# Side-chain preferences of a minibinder against a RiboL-PSP-HEPN protein

The target was a RiboL-PSP-HEPN domain-containing protein from Alphaproteobacteria, possibly a single domain of a longer chain. Its site combined helical surfaces with neighbouring loops and was rich in arginine. The binder was a helical protein of 77 residues. All structures and effects described here came from comparing computed models, and none was measured.

Target sequence: MPLSLVLVDELIAARCNLHGGNPGAPRRLNDGSHEGRALNRACVVMLSSSLQAFVGEVFLACSEKAFGRTLNGDERKDYIATWSRWGNPSDANIITLFRRLGVHDVFDGLSWQGQASETLKSNFDRINQVRNRIAHGAEITVDGAPYALRLGNITRWRNIANTFGERFEAHALGKFE

Starting binder sequence: NELLEALKIFMILLAGIILFAAKKLKKEEEDDDKKDFYEVIGVSASEIGEYFKKNDFEDGLDYFLEEIEVIADAAKN

Predicted starting complex, target first:
């Protein structure tokens, strides 16, 4: 089950097309904000939603492996209902989700060149903080400090999420012999 | 001010050079994490250059300093 970034990439492309198809700075508006800020924010919300859906599907695959059988459609809905409704894909929430299956820290051992497990967790925490600020219509902050949400941050997070999406399912399934 | 306009043009040219270098380094790099970092540099350089084209030098400098934080964050995380 792959992570789909199609809608995220469409939003990034729309943000770039605002300036003729190049990554370009948005025009400064009369209120001091920048044109395109809504698109930057939409990218983060969509990325978070895509990660949530992906993690939920991996959790269900791990559940079936742990139980030694497949789940029908009603069982799948019931088993993942809380995650589908309330699960934000922070590091802490993903860890808590997989503790339901006896895995203490599902991120343990998940790393690649330049991205230790602890750094990956920190990035998921930071994405979730920004997503929560956006969802509440608040000033964007990370760890209590103002955070400049720019196309560069979104690009970095998109690419981290992509690699996570390529590796997480096999990694998580490997926790269940 | 003529000095500020000259500095603005310098920043636009520098951003273009950094963008070109970042694209070349990304293309030649085999390590996916380093490729991703060079992509961030390129995106930020493009945004800095375009911002200076559309705004006065002082606003451009403020935007540039914030973009440095974006690059530093990507290098760290």
């Amino acid at each position: 089950m792959p992570l789909s970034l199609v809608l995220v990439d469409e939003l990034i492309a729309a943000r770039c097309n605002l300036h003729g198809g190049n990554p370009g700075a948005p025009r400064r508006l009369n209120d001091g904000s920048h044109e395109g800020r809504a698109l930057n924010r939409a990218c983060v919300v969509m990325l978070s939603s895509s990660l949530q859906a992906f993690v939920g599907e991996v959790f269900l695959a791990c559940s079936e492996k742990a139980f030694g059988r497949t789940l029908n459609g009603d069982e799948r809905k019931d088993y993942i209902a809380t995650w589908s409704r309330w699960g934000n894909p922070s590091d802490a929430n993903i860890i808590t989700l997989f503790r339901r299956l006896g895995v203490h820290d599902v991120f343990d051992g998940l790393s690649w060149q330049g991205q230790a497990s602890e750094t990956l967790k920190s990035n998921f925490d930071r994405i979730n903080q920004v997503r929560n600020r956006i969802a509440h219509g608040a000033e964007i902050t990370v760890d209590g400090a103002p955070y400049a949400l720019r196309l560069g941050n979104i690009t970095r997070w998109r690419n981290i999420a992509n690699t996570f999406g390529e590796r997480f399912e096999a990694h998580a399934l490997g926790k269940f012999e | 001010n003529e000095l500020l306009e000259a500095l603005k043009i310098f920043m636009i040219l520098l951003a273009g050079i950094i963008l070109f270098a970042a694209k070349k380094l990304k293309k030649e790099e085999e390590d996916d994490d380093k490729k991703d970092f060079y992509e961030v540099i390129g995106v930020s350089a493009s945004e800095i250059g375009e911002y200076f084209k559309k705004n006065d030098f002082e606003d451009g400098l403020d935007y540039f300093l914030e973009e440095i934080e974006v690059i530093a964050d990507a290098a760290k995380n």

Binder helix 2 ran from the target's Asn159, past Leu151, to the loop carrying Pro23, Gly24 and Ala25. Helix 3 presented acidic side chains to the target's Arg28, Arg150 and Arg126. Each variant was made by substitution in the template, the best binder available at that point, and was compared with it.

## The two contacting helices

The first variant combined D33S and V43L. Asp33 had lain against the target's Gly114 and formed a salt bridge with Arg156, while Val43 had contacted the target's Pro23 and Leu151. Computed binding went up, and this variant became the template. Leu43 additionally reached the target's Thr155, whereas the binder's Ser33 lost the salt bridge and only grazed the surface. Fuller nonpolar packing may have been responsible, although neither substitution was tested alone.

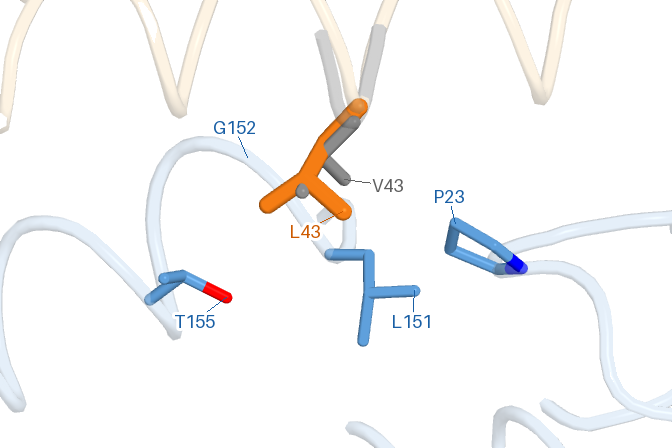
V43L beside target Pro23, Leu151 and Thr155, with the old side chain in gray, the new one in orange and target residues in blue. Here and below, any dashes link polar atoms that lie close in one sampled model; the discussion ignores those that don't recur across predictions.

N55S and D59Y altered an asparagine that brushed the target's Pro26 and Arg28 and an aspartate that paired with the same arginine. The combination was predicted to be strongly deleterious. No reliable binding mode emerged, so the loss of the charge pair was only a plausible cause.

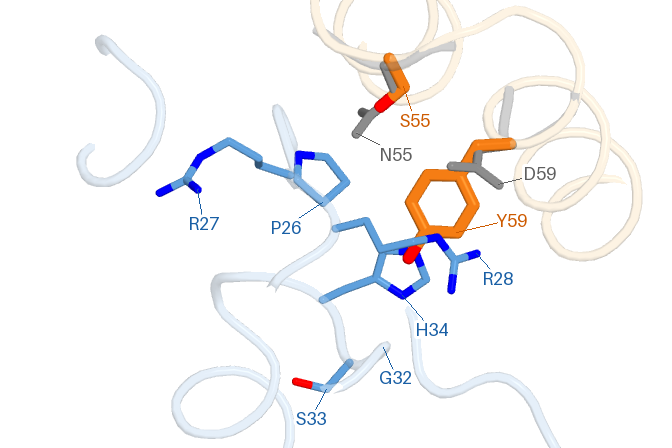
D59Y and N55S, overlaid on the template's pose, near target Pro26 and Arg28.

In the variant carrying V40Q and D73R, Val40 had rested on the target's Gly152 and Arg156, and Asp73 had formed a salt bridge with target Arg126 and a hydrogen bond with Tyr147. Computed binding fell sharply, and the binder could not be placed with confidence. Arg73 may have been repelled by its former partner, and Gln40 may have fitted poorly.

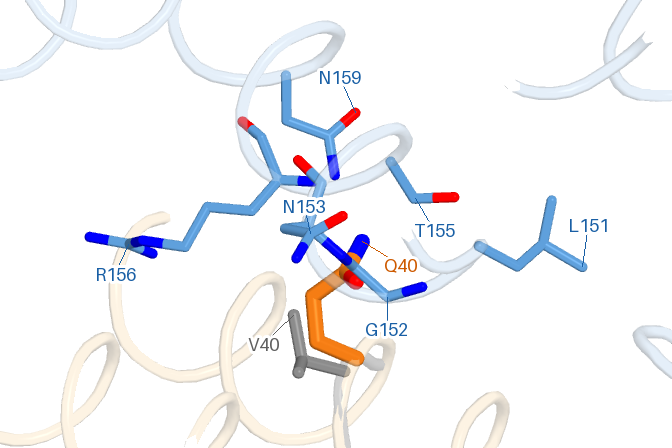
V40Q, overlaid on the template's pose, with target Gly152 and Arg156.

V40T changed the same valine alone, replacing a methyl group with a hydroxyl. It was expected to reduce affinity. Thr40 still met the target's Gly152 but no longer Arg156. Since the two side chains are nearly identical in shape, nonpolar character probably mattered here.

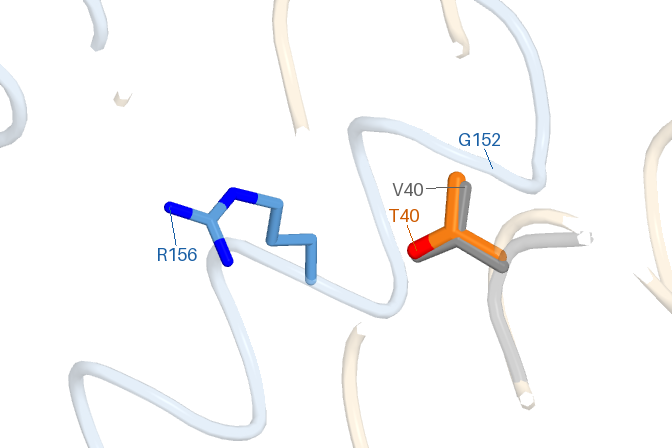
V40T next to target Gly152 and Arg156.

N55E was then paired with Y63F. Asn55 had made only glancing contacts, while Tyr63 had lain against the target's Pro26, His34 and Arg150. The variant underperformed in silico. Phe63 kept these neighbours and Glu55 skimmed target Arg28, so the contacts offered no clear explanation.

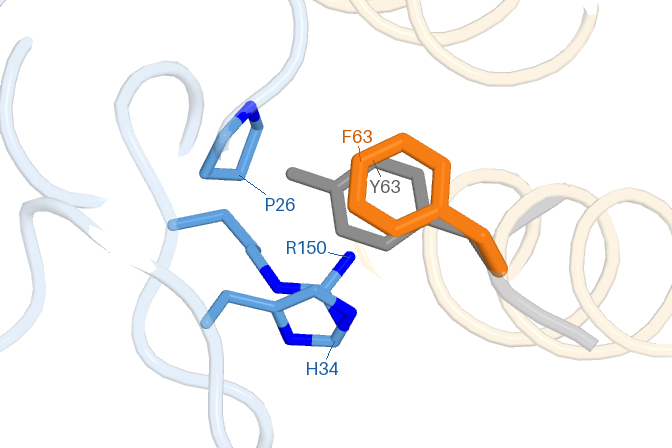
Y63F among target Pro26, His34 and Arg150.

Y63E and D73E removed that aromatic ring and lengthened the acid bound to the target's Arg126 and Tyr147. Together they were expected to reduce affinity greatly, and no dependable complex was obtained. Extra acidity evidently did not guarantee a fit to this basic surface; ring packing or the reach of Asp73 may have been needed.

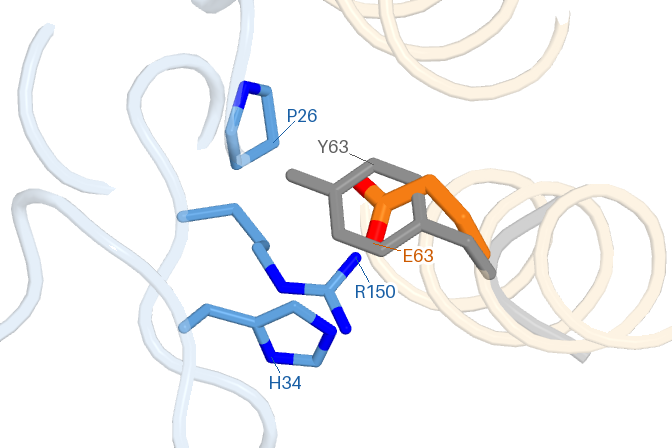
Y63E, overlaid on the template's pose, with target Pro26, His34 and Arg150.

## The central face of helix 2

L43I exchanged the leucine contacting the target's Pro23, Leu151 and Thr155 for its isomer. This variant outperformed the template in silico and replaced it. Ile43 had the same partners, but further along the helix Glu50 regained contact with target Gly24, Tyr51 met Ala25, and Lys54 traded contact with Ala25 for a hydrogen bond to His19. The different branching may have seated the helix better against the loop.

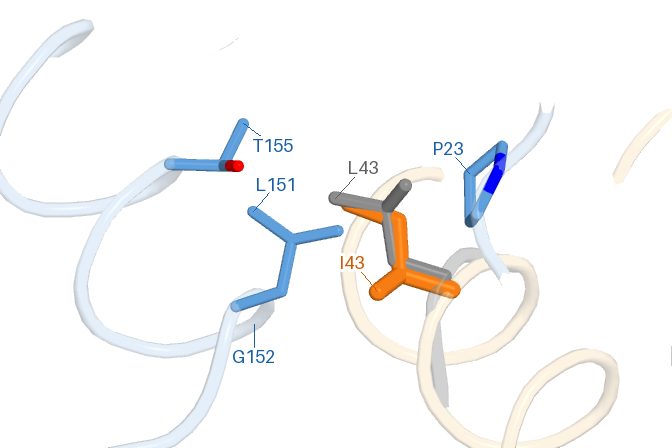
L43I with target Pro23, Leu151 and Thr155.

S46I replaced a serine that touched the target's Pro23 and hydrogen-bonded to its backbone. Computed binding went down steeply. Ile46 retained the contact but could not make the bond, and the binder's Glu39, Glu50 and Lys54 also lost interactions. A bulkier side chain without a hydroxyl probably disturbed the fit of the whole helix.

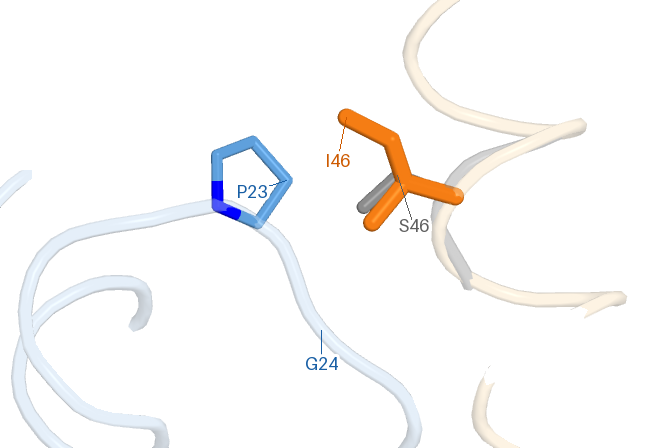
S46I facing target Pro23 and Gly24.

D36R and I43V changed an aspartate hydrogen-bonded to the target's Asn159 and the isoleucine beside target Pro23, Leu151 and Thr155. The pair was predicted to be highly deleterious, leaving the binder's position uncertain. Because valine had been accommodated in the starting design, the charge reversal near a basic surface was the likelier cause, though it was not isolated.

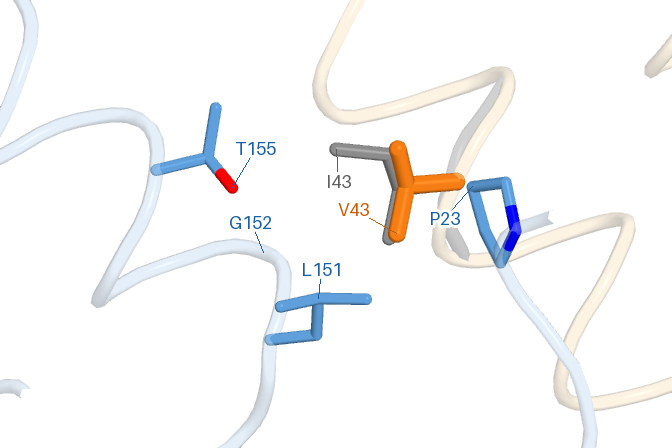
I43V, overlaid on the template's pose, near target Pro23, Leu151 and Thr155.

V40E and I43H put polar groups at both aliphatic positions, which had covered the target's Gly152, Arg156, Pro23, Leu151 and Thr155. The variant underperformed by a wide margin in silico and yielded no credible pose. Burying polar side chains on this patch would presumably have cost hydration with little in return.

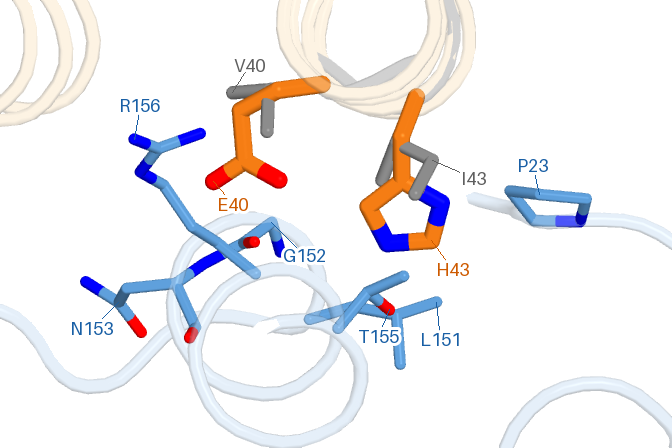
I43H and V40E, overlaid on the template's pose, with target Pro23, Leu151, Gly152 and Arg156.

## The margins of the interface

A74P affected an alanine late in helix 3 that was only just in contact with the target's Arg156. It was expected to reduce affinity severely, and no trustworthy placement was found. Proline lacks the amide hydrogen needed within a helix, and may have distorted the backbone beside the binder's Asp73.

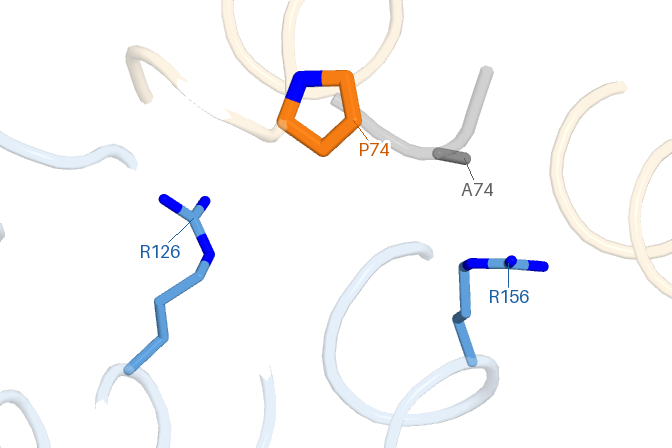
A74P, overlaid on the template's pose, near target Arg126 and Arg156.

D31S and E39D shortened two acidic residues. Asp31 had grazed the target's Gln113, while Glu39 had contacted target Thr155 and hydrogen-bonded to Asn159. Computed binding dropped markedly. Ser31 sat more closely against Gln113, but Asp39 lost Thr155 and scarcely reached Asn159. The length of glutamate therefore seemed important, although the two effects could not be separated.

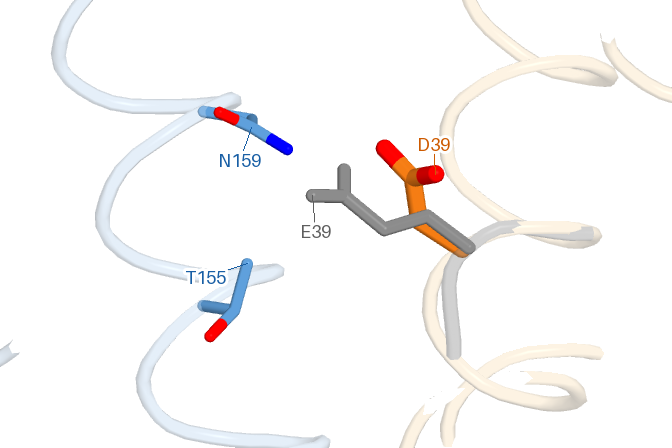
E39D with target Thr155 and Asn159.

F37W and K54R enlarged a phenylalanine at the fringe of the target's Arg156 and the lysine bonded to target His19. This variant was predicted to be deleterious. Trp37 leaned on Arg156, and Arg54 kept its bond to His19 while adding one to the backbone of target Ala25. However, the binder's Val70 lost contact with target Arg150 and Gly152, suggesting that local gains came at the expense of helix 3.

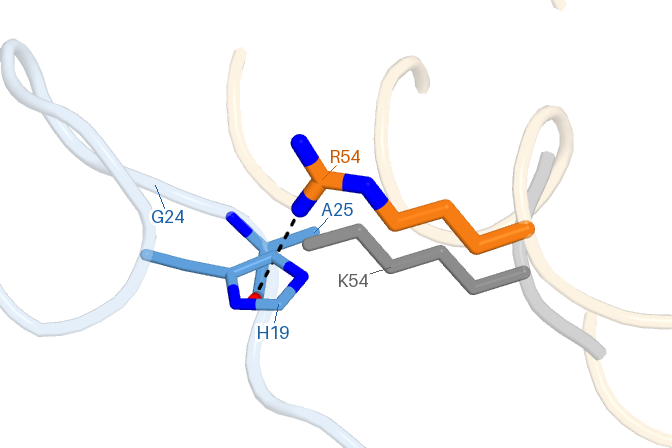
K54R near target His19, Gly24 and Ala25.

N77Q extended the terminal asparagine, which in this template lightly touched the target's Gln115, Thr119, Asn123 and Arg156. Computed binding went down. Gln77 made firmer contact with Thr119, Asn123 and Arg156 and hydrogen-bonded to Asn123, so the contacts did not account for the decline.

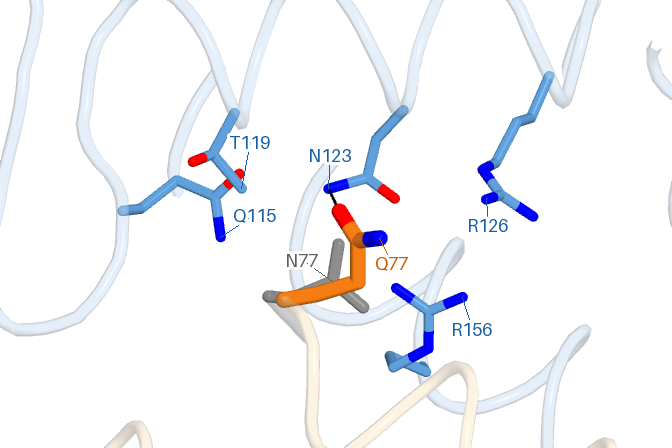
N77Q among target Gln115, Thr119, Asn123 and Arg156.

## Around the target's Pro23–Ala25 loop

V40P and E50Y replaced the valine on the target's Gly152 and Arg156 and the glutamate lying along target Gly24 and Ala25. A large reduction in affinity was predicted. Both new residues kept those partners and Tyr50 also reached target His19, but the binder's Lys54 lost its bond to that histidine and the contacts of helix 3 shifted. Proline may have strained helix 2, or tyrosine may have crowded the lysine.

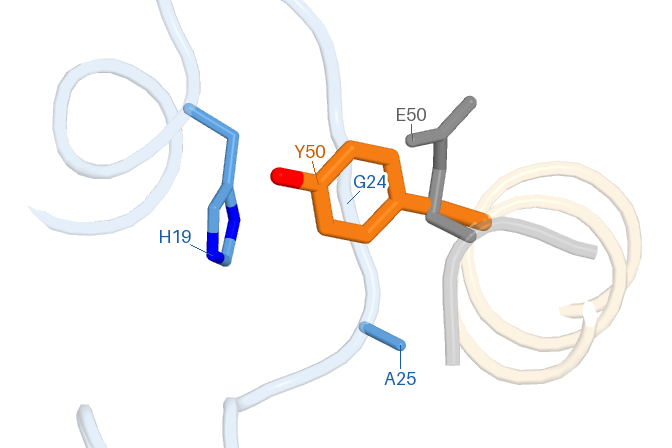
E50Y beside target His19, Gly24 and Ala25.

E50D shortened the same glutamate next to the target's Gly24 and Ala25 while preserving its charge. The substitution was predicted to be beneficial and was carried into the template. Asp50 kept both contacts and gained a hydrogen bond to the backbone of Ala25, a residue that the binder's Glu47 now also touched. The shorter side chain probably held its carboxylate at a better distance from the loop.

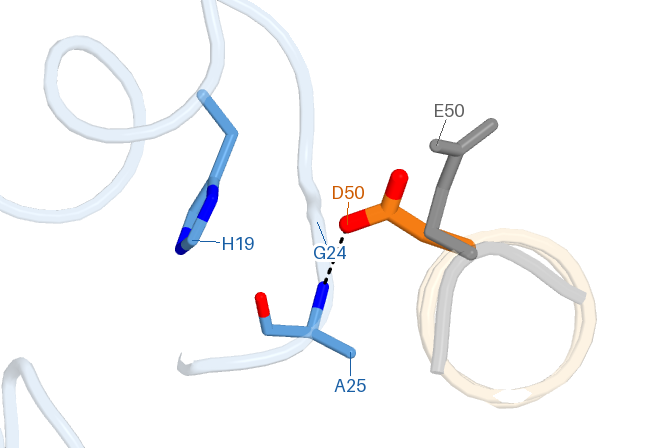
E50D beside target His19, Gly24 and Ala25.

S46V was combined with N77E. Ser46 had bonded to the backbone of target Pro23, and Asn77 now made backbone hydrogen bonds with the target's Gln115, Asn123 and Arg156. The variant fell far short of the template in silico. Glu77 exchanged those bonds for a salt bridge with Arg156, and Val46 touched Pro23 without bonding to it. The resemblance to S46I implicated the missing hydroxyl, though N77E may have contributed.

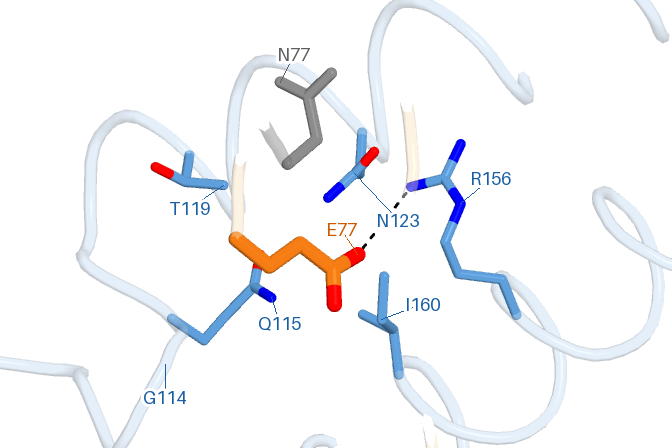
N77E, with the template overlaid on the variant's pose, near target Gln115, Asn123 and Arg156.

## The interface as a whole

The best design was the E50D variant, which differed from the starting binder by D33S, V43I and E50D. It far outperformed the start in silico, and its interface was predicted with confidence.

Final binder sequence: NELLEALKIFMILLAGIILFAAKKLKKEEEDDSKKDFYEVIGISASEIGDYFKKNDFEDGLDYFLEEIEVIADAAKN

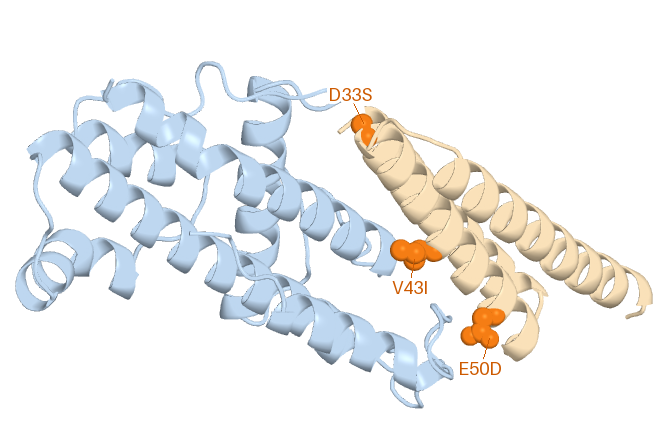
The final complex, with the target in pale blue, the binder in pale orange and the side chains differing from the start as orange spheres.

The predictions favored an aliphatic centre on helix 2, with valine at position 40 against the target's Arg156 and isoleucine at 43 against Pro23, Leu151 and Thr155. The target's loop was best served by short polar side chains bonding to its backbone, namely the binder's Ser46 and Asp50. Nearby, the binder's Glu47 paired with target Arg15, Tyr51 met His34, and Lys54 bonded to His19.

Elsewhere, the models favored retaining the binder's Asp36 and Glu39 at target Asn159, along with Asn77 at the terminus. Helix 3 placed Tyr63, Val70 and the acidic Glu66 and Glu67 around target Arg150, and Asp73 at Arg126 and Tyr147. Several of these residues were changed only in pairs or never, so their individual importance remained uncertain.

The predictions argued against polar residues at the aliphatic centre, branched hydrophobic residues at position 46, proline within the helices, and replacing acids with arginine opposite this basic site. Larger side chains that merely added contacts were not enough; the models favored those whose shape and length matched the target's surface.